# Side-chain swaps in a minibinder against a PilZ domain-containing protein

The target was a PilZ domain-containing protein from Gammaproteobacteria.

Target sequence: MTTRQPIQRKVARRHLIYYLRVFDQDSGDLLGNLVDISEHGIMLVSDRELPEDKIFHLRMLLPETVDGSRDVEFSAKSRWCGNDTNPDFFDTGFELIEPSQEFLAALDRLLEGYMFNH

Starting minibinder: PDFPGMTEEQFYRVLDLAEERLEASGRRDKQSVYEAFKAAAAEVGVSVNDMVPAIYQSRLYVR

A model of the two together, with the target as the first chain:
Amino acid sequence: MTTRQPIQRKVARRHLIYYLRVFDQDSGDLLGNLVDISEHGIMLVSDRELPEDKIFHLRMLLPETVDGSRDVEFSAKSRWCGNDTNPDFFDTGFELIEPSQEFLAALDRLLEGYMFNH
Amino acid sequence: PDFPGMTEEQFYRVLDLAEERLEASGRRDKQSVYEAFKAAAAEVGVSVNDMVPAIYQSRLYVR
Repeated sequence: MTTRQPIQRKVARRHLIYYLRVFDQDSGDLLGNLVDISEHGIMLVSDRELPEDKIFHLRMLLPETVDGSRDVEFSAKSRWCGNDTNPDFFDTGFELIEPSQEFLAALDRLLEGYMFNH
Repeated sequence: PDFPGMTEEQFYRVLDLAEERLEASGRRDKQSVYEAFKAAAAEVGVSVNDMVPAIYQSRLYVR
């Protein structure tokens, strides 16, 4: 009788999966995960529909401490919200509002790690 | 790194199983990736909803 071996993970430390949790600063609620970044904005995935054309004050947890801090704060305006391929989720596009140099530096560092996984 | 709703071992097992399914199917469109992760998560006994960042990162390589 032969028992099938489970598939083993081969490259653990080379796959950096960022769980970039984003919170609403005003309510303290988890909104979702940051999943896309561009020069014009960001995209979040959330488990509920978010209002469009609303300014959010956001806090994002970083995967590691940067300059003594595990998070960065920023403001963004929601521009569109639609269904994700996963029917339990929604995708929301945000326009960044005067992002700080600290926030932009944090994004650059994340993109370098993300590009390394490619 | 944090792995919401599962252990690190469970997380990487889902990744391995999803990748195996994608290799077998030869498809990497958005729907195929989601279905592979859904099936892999079910096999491990965790929620596919907790795999969202990995699903997005897997799809970005196709773009």

All structures and binding outcomes here were computed predictions, not measurements.

## Helix 3 and the C-terminal tail

In step 1, the binder bearing N49L was predicted to bind worse than the starting design, which remained the running best. Binder Asn49, on helix 3, had hydrogen-bonded to target Asn86 and Asp88 and rested against target Phe89. Leucine is similar in size but cannot make those bonds, which probably explains why the variant could not be placed reliably.

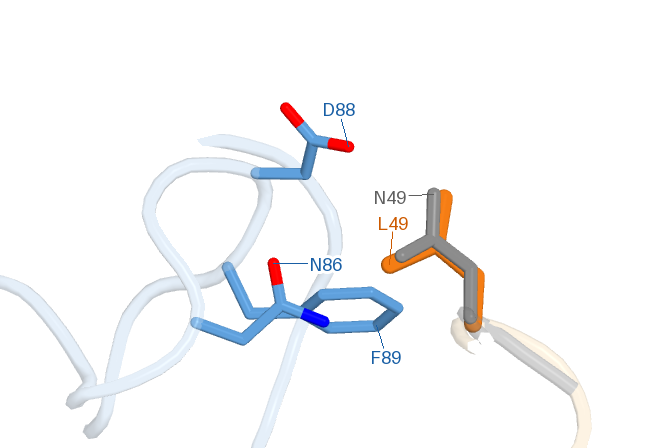
N49L laid onto the earlier pose by target Asn86, Asp88 and Phe89, with the old side chain gray, the new one orange and target residues blue. In every panel, a dashed line is a polar contact in that particular model; a bond that most other predictions lack is treated as absent in the text.

The predicted effect of Q57N, in step 2, was neither stronger nor weaker binding. Binder Gln57, farther along helix 3, had leaned on target Ile17. The shorter amide kept that contact and also reached target Phe116, to no net benefit, so the swap was not kept.

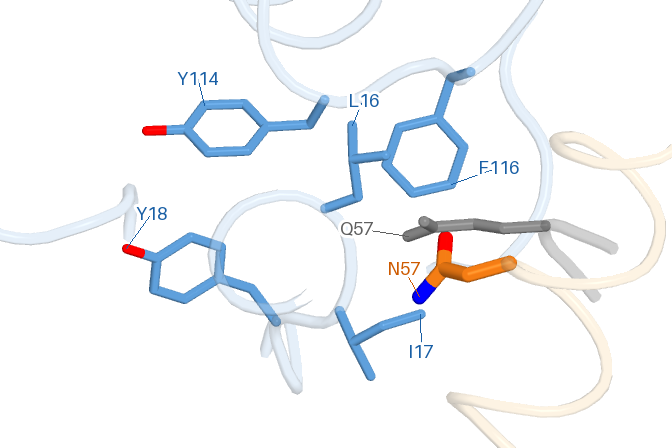
Q57N with target Leu16, Ile17, Tyr18, Tyr114 and Phe116.

Step 3, R63N, had essentially no computed effect on binding and was also set aside. The binder's terminal Arg63 had formed a salt bridge with target Asp36, whereas asparagine found no lasting partner and the pose shifted. Ion pairs on flexible tails often contribute little, and this one seemed dispensable.

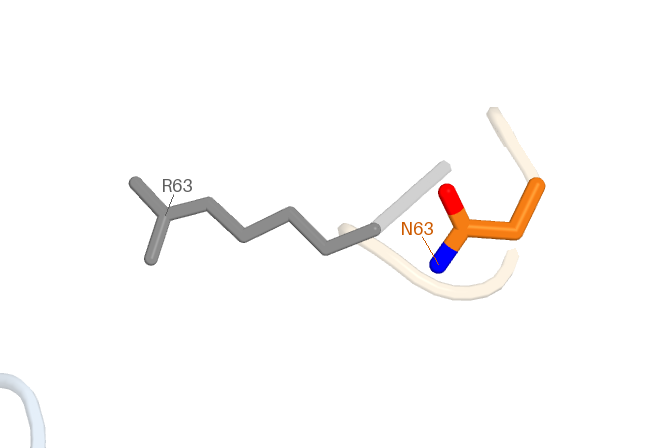
R63N with the old binder laid onto the new pose and no target residue close enough to draw.

## Helix 2 and the chain ends

In step 4, the binder bearing Q31T was predicted to bind better and became the running best. Both glutamine and threonine at this helix 2 position only grazed target Thr85. The binder settled into a different pose, but the local contacts did not explain the gain.

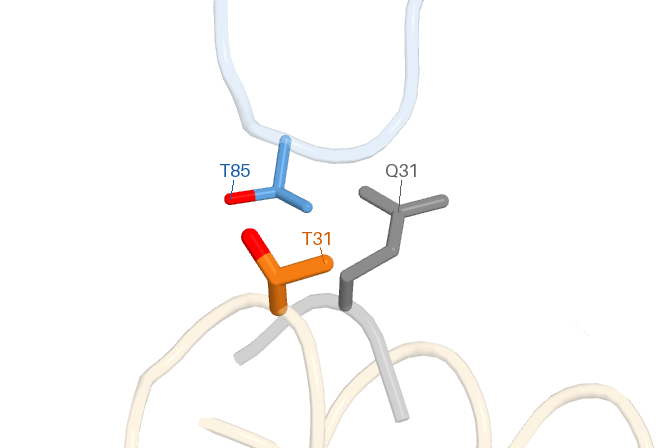
Q31T beside target Thr85.

The expected effect of F3Q, in step 5, was weaker binding. Phe3, in the binder's N-terminal loop, had no consistent target contact, yet the glutamine variant lacked a dependable pose. The ring may have supported the binder's own structure, though that is a guess.

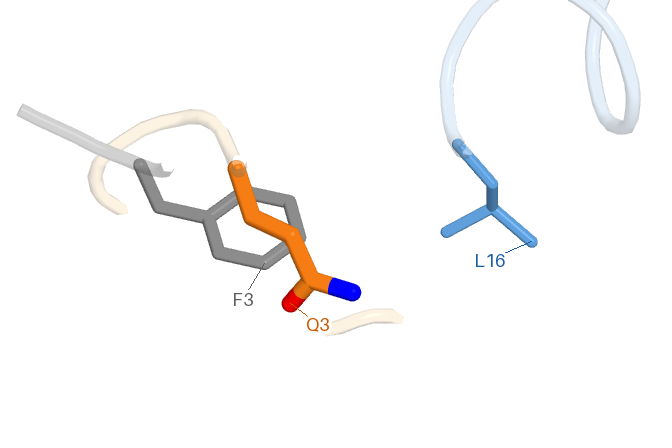
F3Q near target Leu16.

Step 6, D2L+R59I, came out as strongly unfavorable for predicted binding. Binder Asp2 had brushed target Tyr19, and binder Arg59, in the tail, had lain against target Met115. With both charged loop residues turned hydrophobic, no convincing complex emerged. Neither swap was tried alone, so the blame could not be divided.

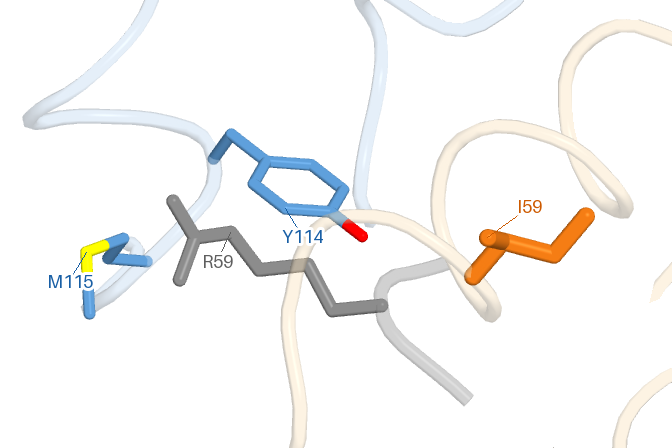
R59I laid onto the earlier pose, with target Tyr114 and Met115.

## Around target Val45 and the Asn86 loop

In step 7, the binder bearing V52L was modelled as binding worse than the running best. Binder Val52, on helix 3, had nestled against target Val45, Asn86 and Phe89. Leucine stayed hydrophobic but left the pose uncertain, suggesting that its extra carbon or different branching fitted poorly.

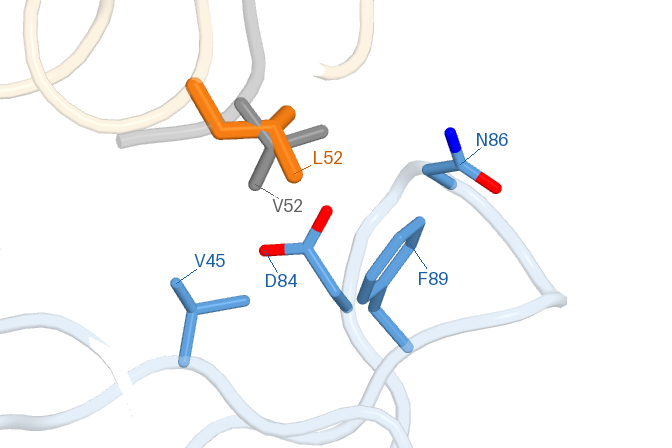
V52L among target Val45, Asp84, Asn86 and Phe89.

The predicted effect of V52A, in step 8, was much weaker binding, again without a reliable pose. Trimming two methyl groups probably left a gap against the same target residues. Together, the two swaps pointed to a site suited to something of valine's size and shape.

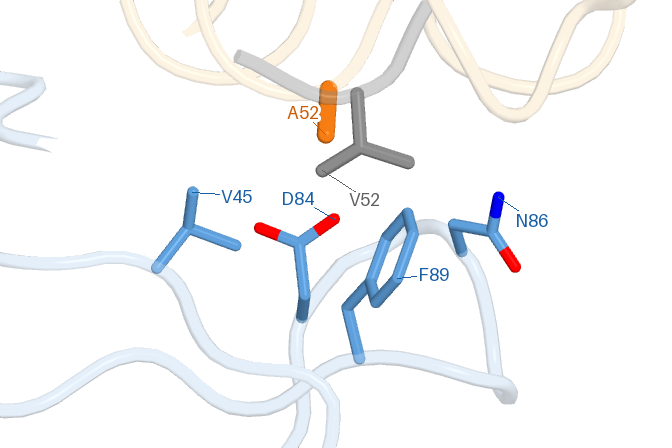
V52A among target Val45, Asp84, Asn86 and Phe89.

For Y34N, in step 9, the computed effect on binding was unfavorable. Binder Tyr34, on helix 2, had lain across target Thr85 and Asn86, and the variant had no well-defined placement. A small amide presumably could not cover that loop as a broad ring did.

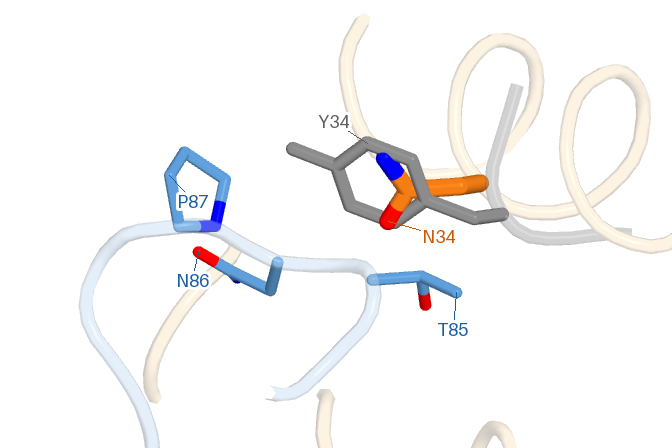
Y34N facing target Thr85, Asn86 and Pro87.

## Helices 1 and 3 around target Tyr18 and Tyr19

In step 10, the binder bearing F11Y was predicted to hold the target less well than the running best. Binder Phe11, on helix 1, had pressed against target Tyr18. Adding only a hydroxyl left the pose unresolved, perhaps because the polar tip lacked room or a partner.

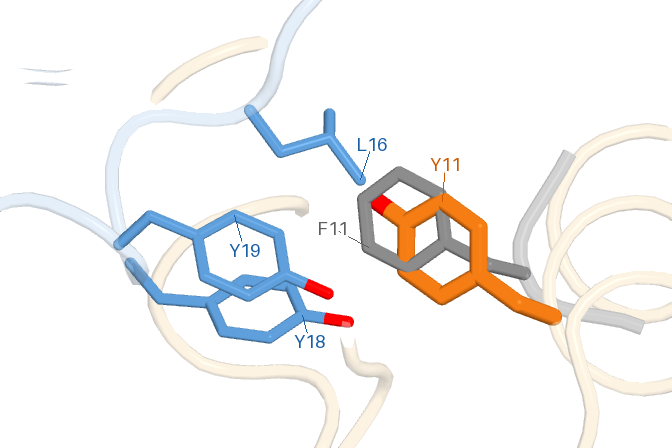
F11Y with target Leu16, Tyr18 and Tyr19.

The expected result of N49T+D50P, in step 11, was far weaker binding, with no trustworthy pose. Binder Asn49 had supplied the hydrogen bonds to target Asn86 and Asp88, and binder Asp50 a backbone hydrogen bond with target Tyr19. Threonine may have fallen short of the loop, and proline, which has no backbone NH, may have disturbed helix 3. Either could have been responsible.

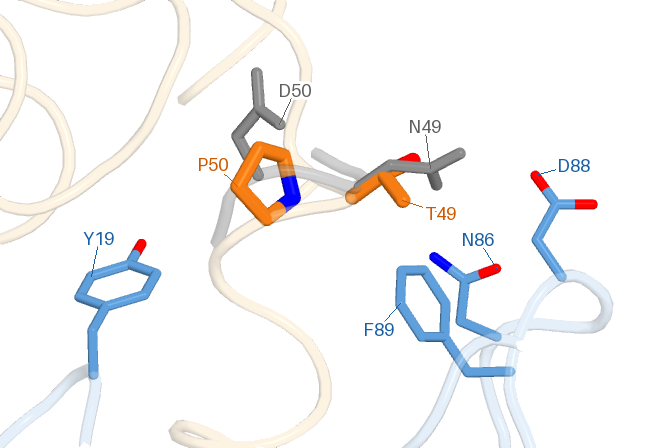
N49T+D50P laid onto the earlier pose, with target Tyr19, Asn86, Asp88 and Phe89.

Step 12, N49Q+R63E, was computed to be very unfavorable for binding and gave no settled complex. One swap lengthened the amide that had bonded to target Asn86 and Asp88. The other put a negative charge where binder Arg63 had paired with target Asp36. Poor hydrogen-bond geometry and repulsion were both plausible causes. The running best still carried only Q31T.

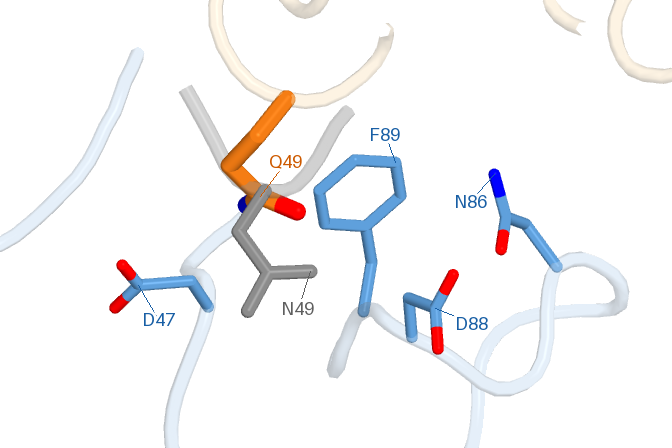
N49Q with target Asp47, Asn86, Asp88 and Phe89.

In step 13, the binder bearing F11I was predicted to bind better, making Q31T+F11I the running best. The ring's contact with target Tyr18 gave way to a light touch on target Ile17, and the pose moved. Isoleucine touched so little that the gain may have come from letting the binder reseat itself.

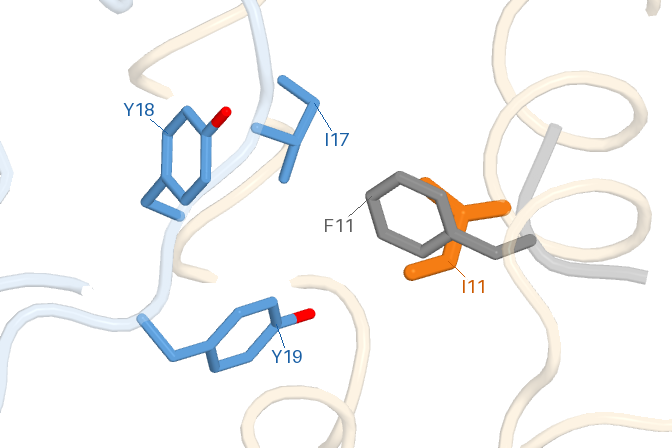
F11I with target Ile17, Tyr18 and Tyr19.

## The patch around target Ile17

In step 14, on this new background, the modelled effect of Q57N was much weaker binding. Binder Gln57 had by now come to rest against target Ile17 and Tyr18, hydrogen-bonding to the latter's backbone. Asparagine, one methylene shorter, yielded no credible pose. It probably could not preserve that bond, which had not been at stake in step 2.

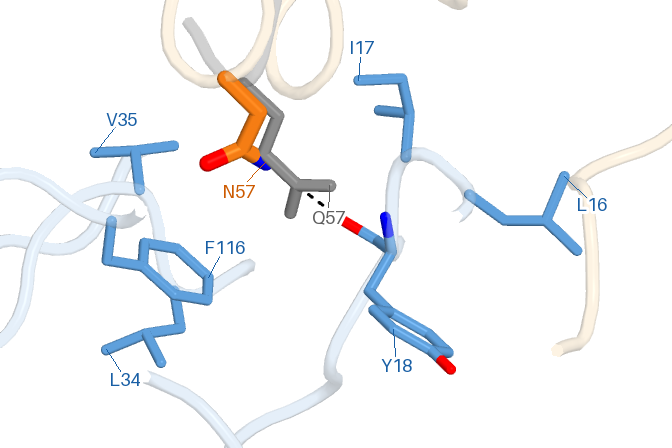
Q57N with target Leu16, Ile17, Tyr18, Leu34, Val35 and Phe116.

In step 15, the predicted effect of F3Q+Q57N on binding was strongly unfavorable, and the placement was again uncertain. Besides shortening binder Gln57, the pair removed the ring of binder Phe3, which now contacted target Tyr19. Q57N alone had already caused a large loss, so the share of F3Q was unclear.

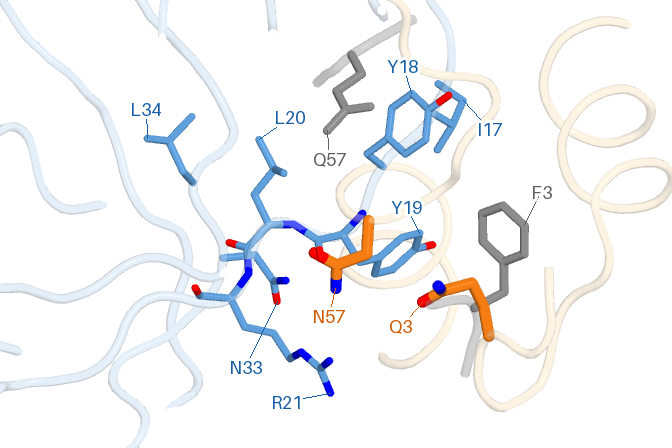
F3Q+Q57N laid onto the earlier pose, with target residues including Ile17, Tyr18, Tyr19 and Asn33.

In step 16, the binder bearing V52T+Q57N was predicted to bind better than the running best, and both swaps were carried forward. Binder Val52 had touched target Val45 and Phe89; threonine kept the Phe89 contact and hydrogen-bonded to target Asn86. Binder Asn57 rested on target Ile17, without the bond to target Tyr18. As the pose shifted, binder Pro53 took over from binder Tyr56 against target Val45, and binder Ala54 moved from target Ile17 to Tyr19.

The only difference from step 14 was V52T, so threonine made the difference when Asn57 was present, though it was never tested alone. Unlike leucine or alanine, it retained valine's branched shape, and its hydroxyl apparently suited the polar edge of the site.

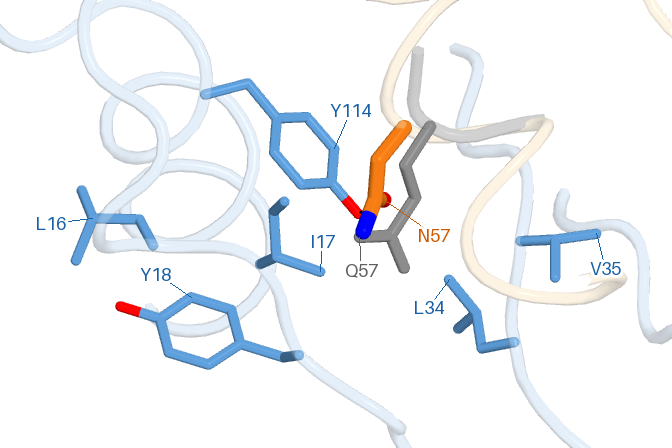
Q57N with target Leu16, Ile17, Tyr18, Leu34, Val35 and Tyr114.

## The flanks of helix 3

The expected effect of L60Y, in step 17, was far weaker binding, and the swap was dropped. Leu60, in the binder's tail, had sat against target Tyr114, whereas tyrosine met target Leu16 in an altered pose. Binder Lys30 gained salt bridges with target Asp84 and Asp91, and binder Leu15 reached target Arg13. However, binder Tyr12 lost its hold on target Ile17 and the His15 backbone, and binder Pro53 left target Val45. The bulkier ring seemed to force a trade that the new salt bridges did not repay.

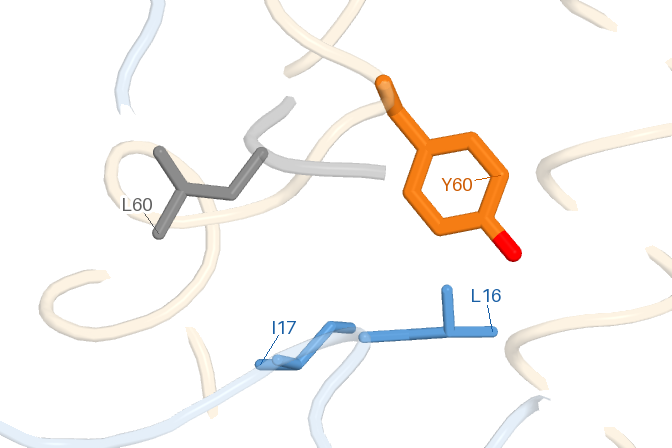
L60Y with the old binder laid onto the new pose, near target Leu16 and Ile17.

Step 18, I11F, had a favorable computed effect on binding, and the restored phenylalanine joined the running best. Binder Ile11 had contacted target Ile17, while the ring lay against target Tyr18 and Tyr19. The pose shifted, bringing binder Leu15 and Ala54 onto target Tyr18 and letting binder Asn57 hydrogen-bond to the backbone of target Ile17. In exchange, binder Phe3 left target Tyr19, and binder Tyr12 left target His15 and Ile17. The preference seen in step 13 had reversed, probably because V52T+Q57N had changed how helix 1 met the target.

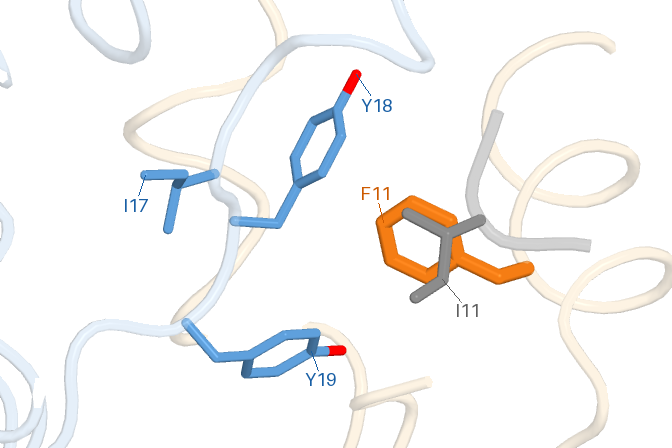
I11F with target Ile17, Tyr18 and Tyr19.

In step 19, the binder bearing Y34R was predicted to bind far worse than the running best and was not kept. Binder Tyr34 had covered target Thr85, Asn86 and Pro87. Arginine gave no reliable pose despite the acidic residues in that loop. As with Y34N, the likeliest reading was that the loop suited a flat ring.

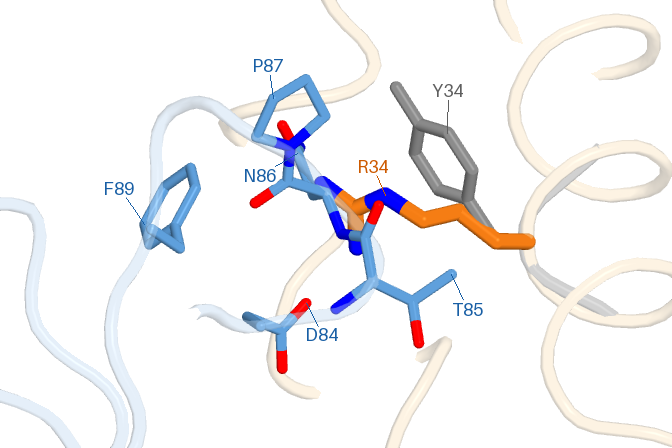
Y34R laid onto the earlier pose, with target Asp84, Thr85, Asn86, Pro87 and Phe89.

## The interface as a whole

The best design came from step 18 and carried Q31T+V52T+Q57N. It had a confidently modelled interface and was predicted to bind far better than the start.

Final sequence: PDFPGMTEEQFYRVLDLAEERLEASGRRDKTSVYEAFKAAAAEVGVSVNDMTPAIYNSRLYVR

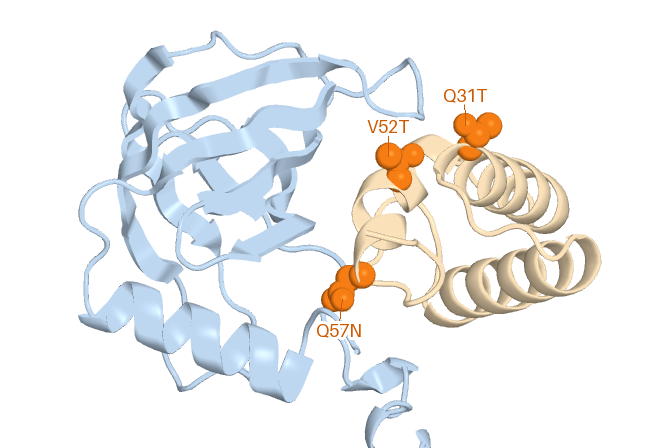
The final complex, with the target pale blue, the binder pale orange and side chains that differ from the start as orange spheres.

The predictions favored closely fitted polar side chains on binder helix 3: Asn49 bonding to target Asn86 and Asp88, and a valine-sized Thr52 bonding to target Asn86 while touching Phe89. Binder Asn57, which finally bonded to the backbones of target Ile17, Tyr114 and Phe116, was favored only alongside Thr52. Binder Asp50, Pro53 and Tyr56 also lined the interface, but none was tested alone.

On the binder's other helices, the predictions favored an aromatic Tyr34 over the target's Thr85 to Pro87 loop and, for unclear reasons, Thr31. Binder position 11 did best with a nonpolar side chain, ultimately phenylalanine against target Tyr18 and Tyr19.

They argued against replacing binder Asn49, resizing position 52, removing the rings at 3 or 34, and putting tyrosine at 11 or 60. Preferences at binder positions 11 and 57 depended on the rest of the design, so swaps there deserve another try whenever the pose moves.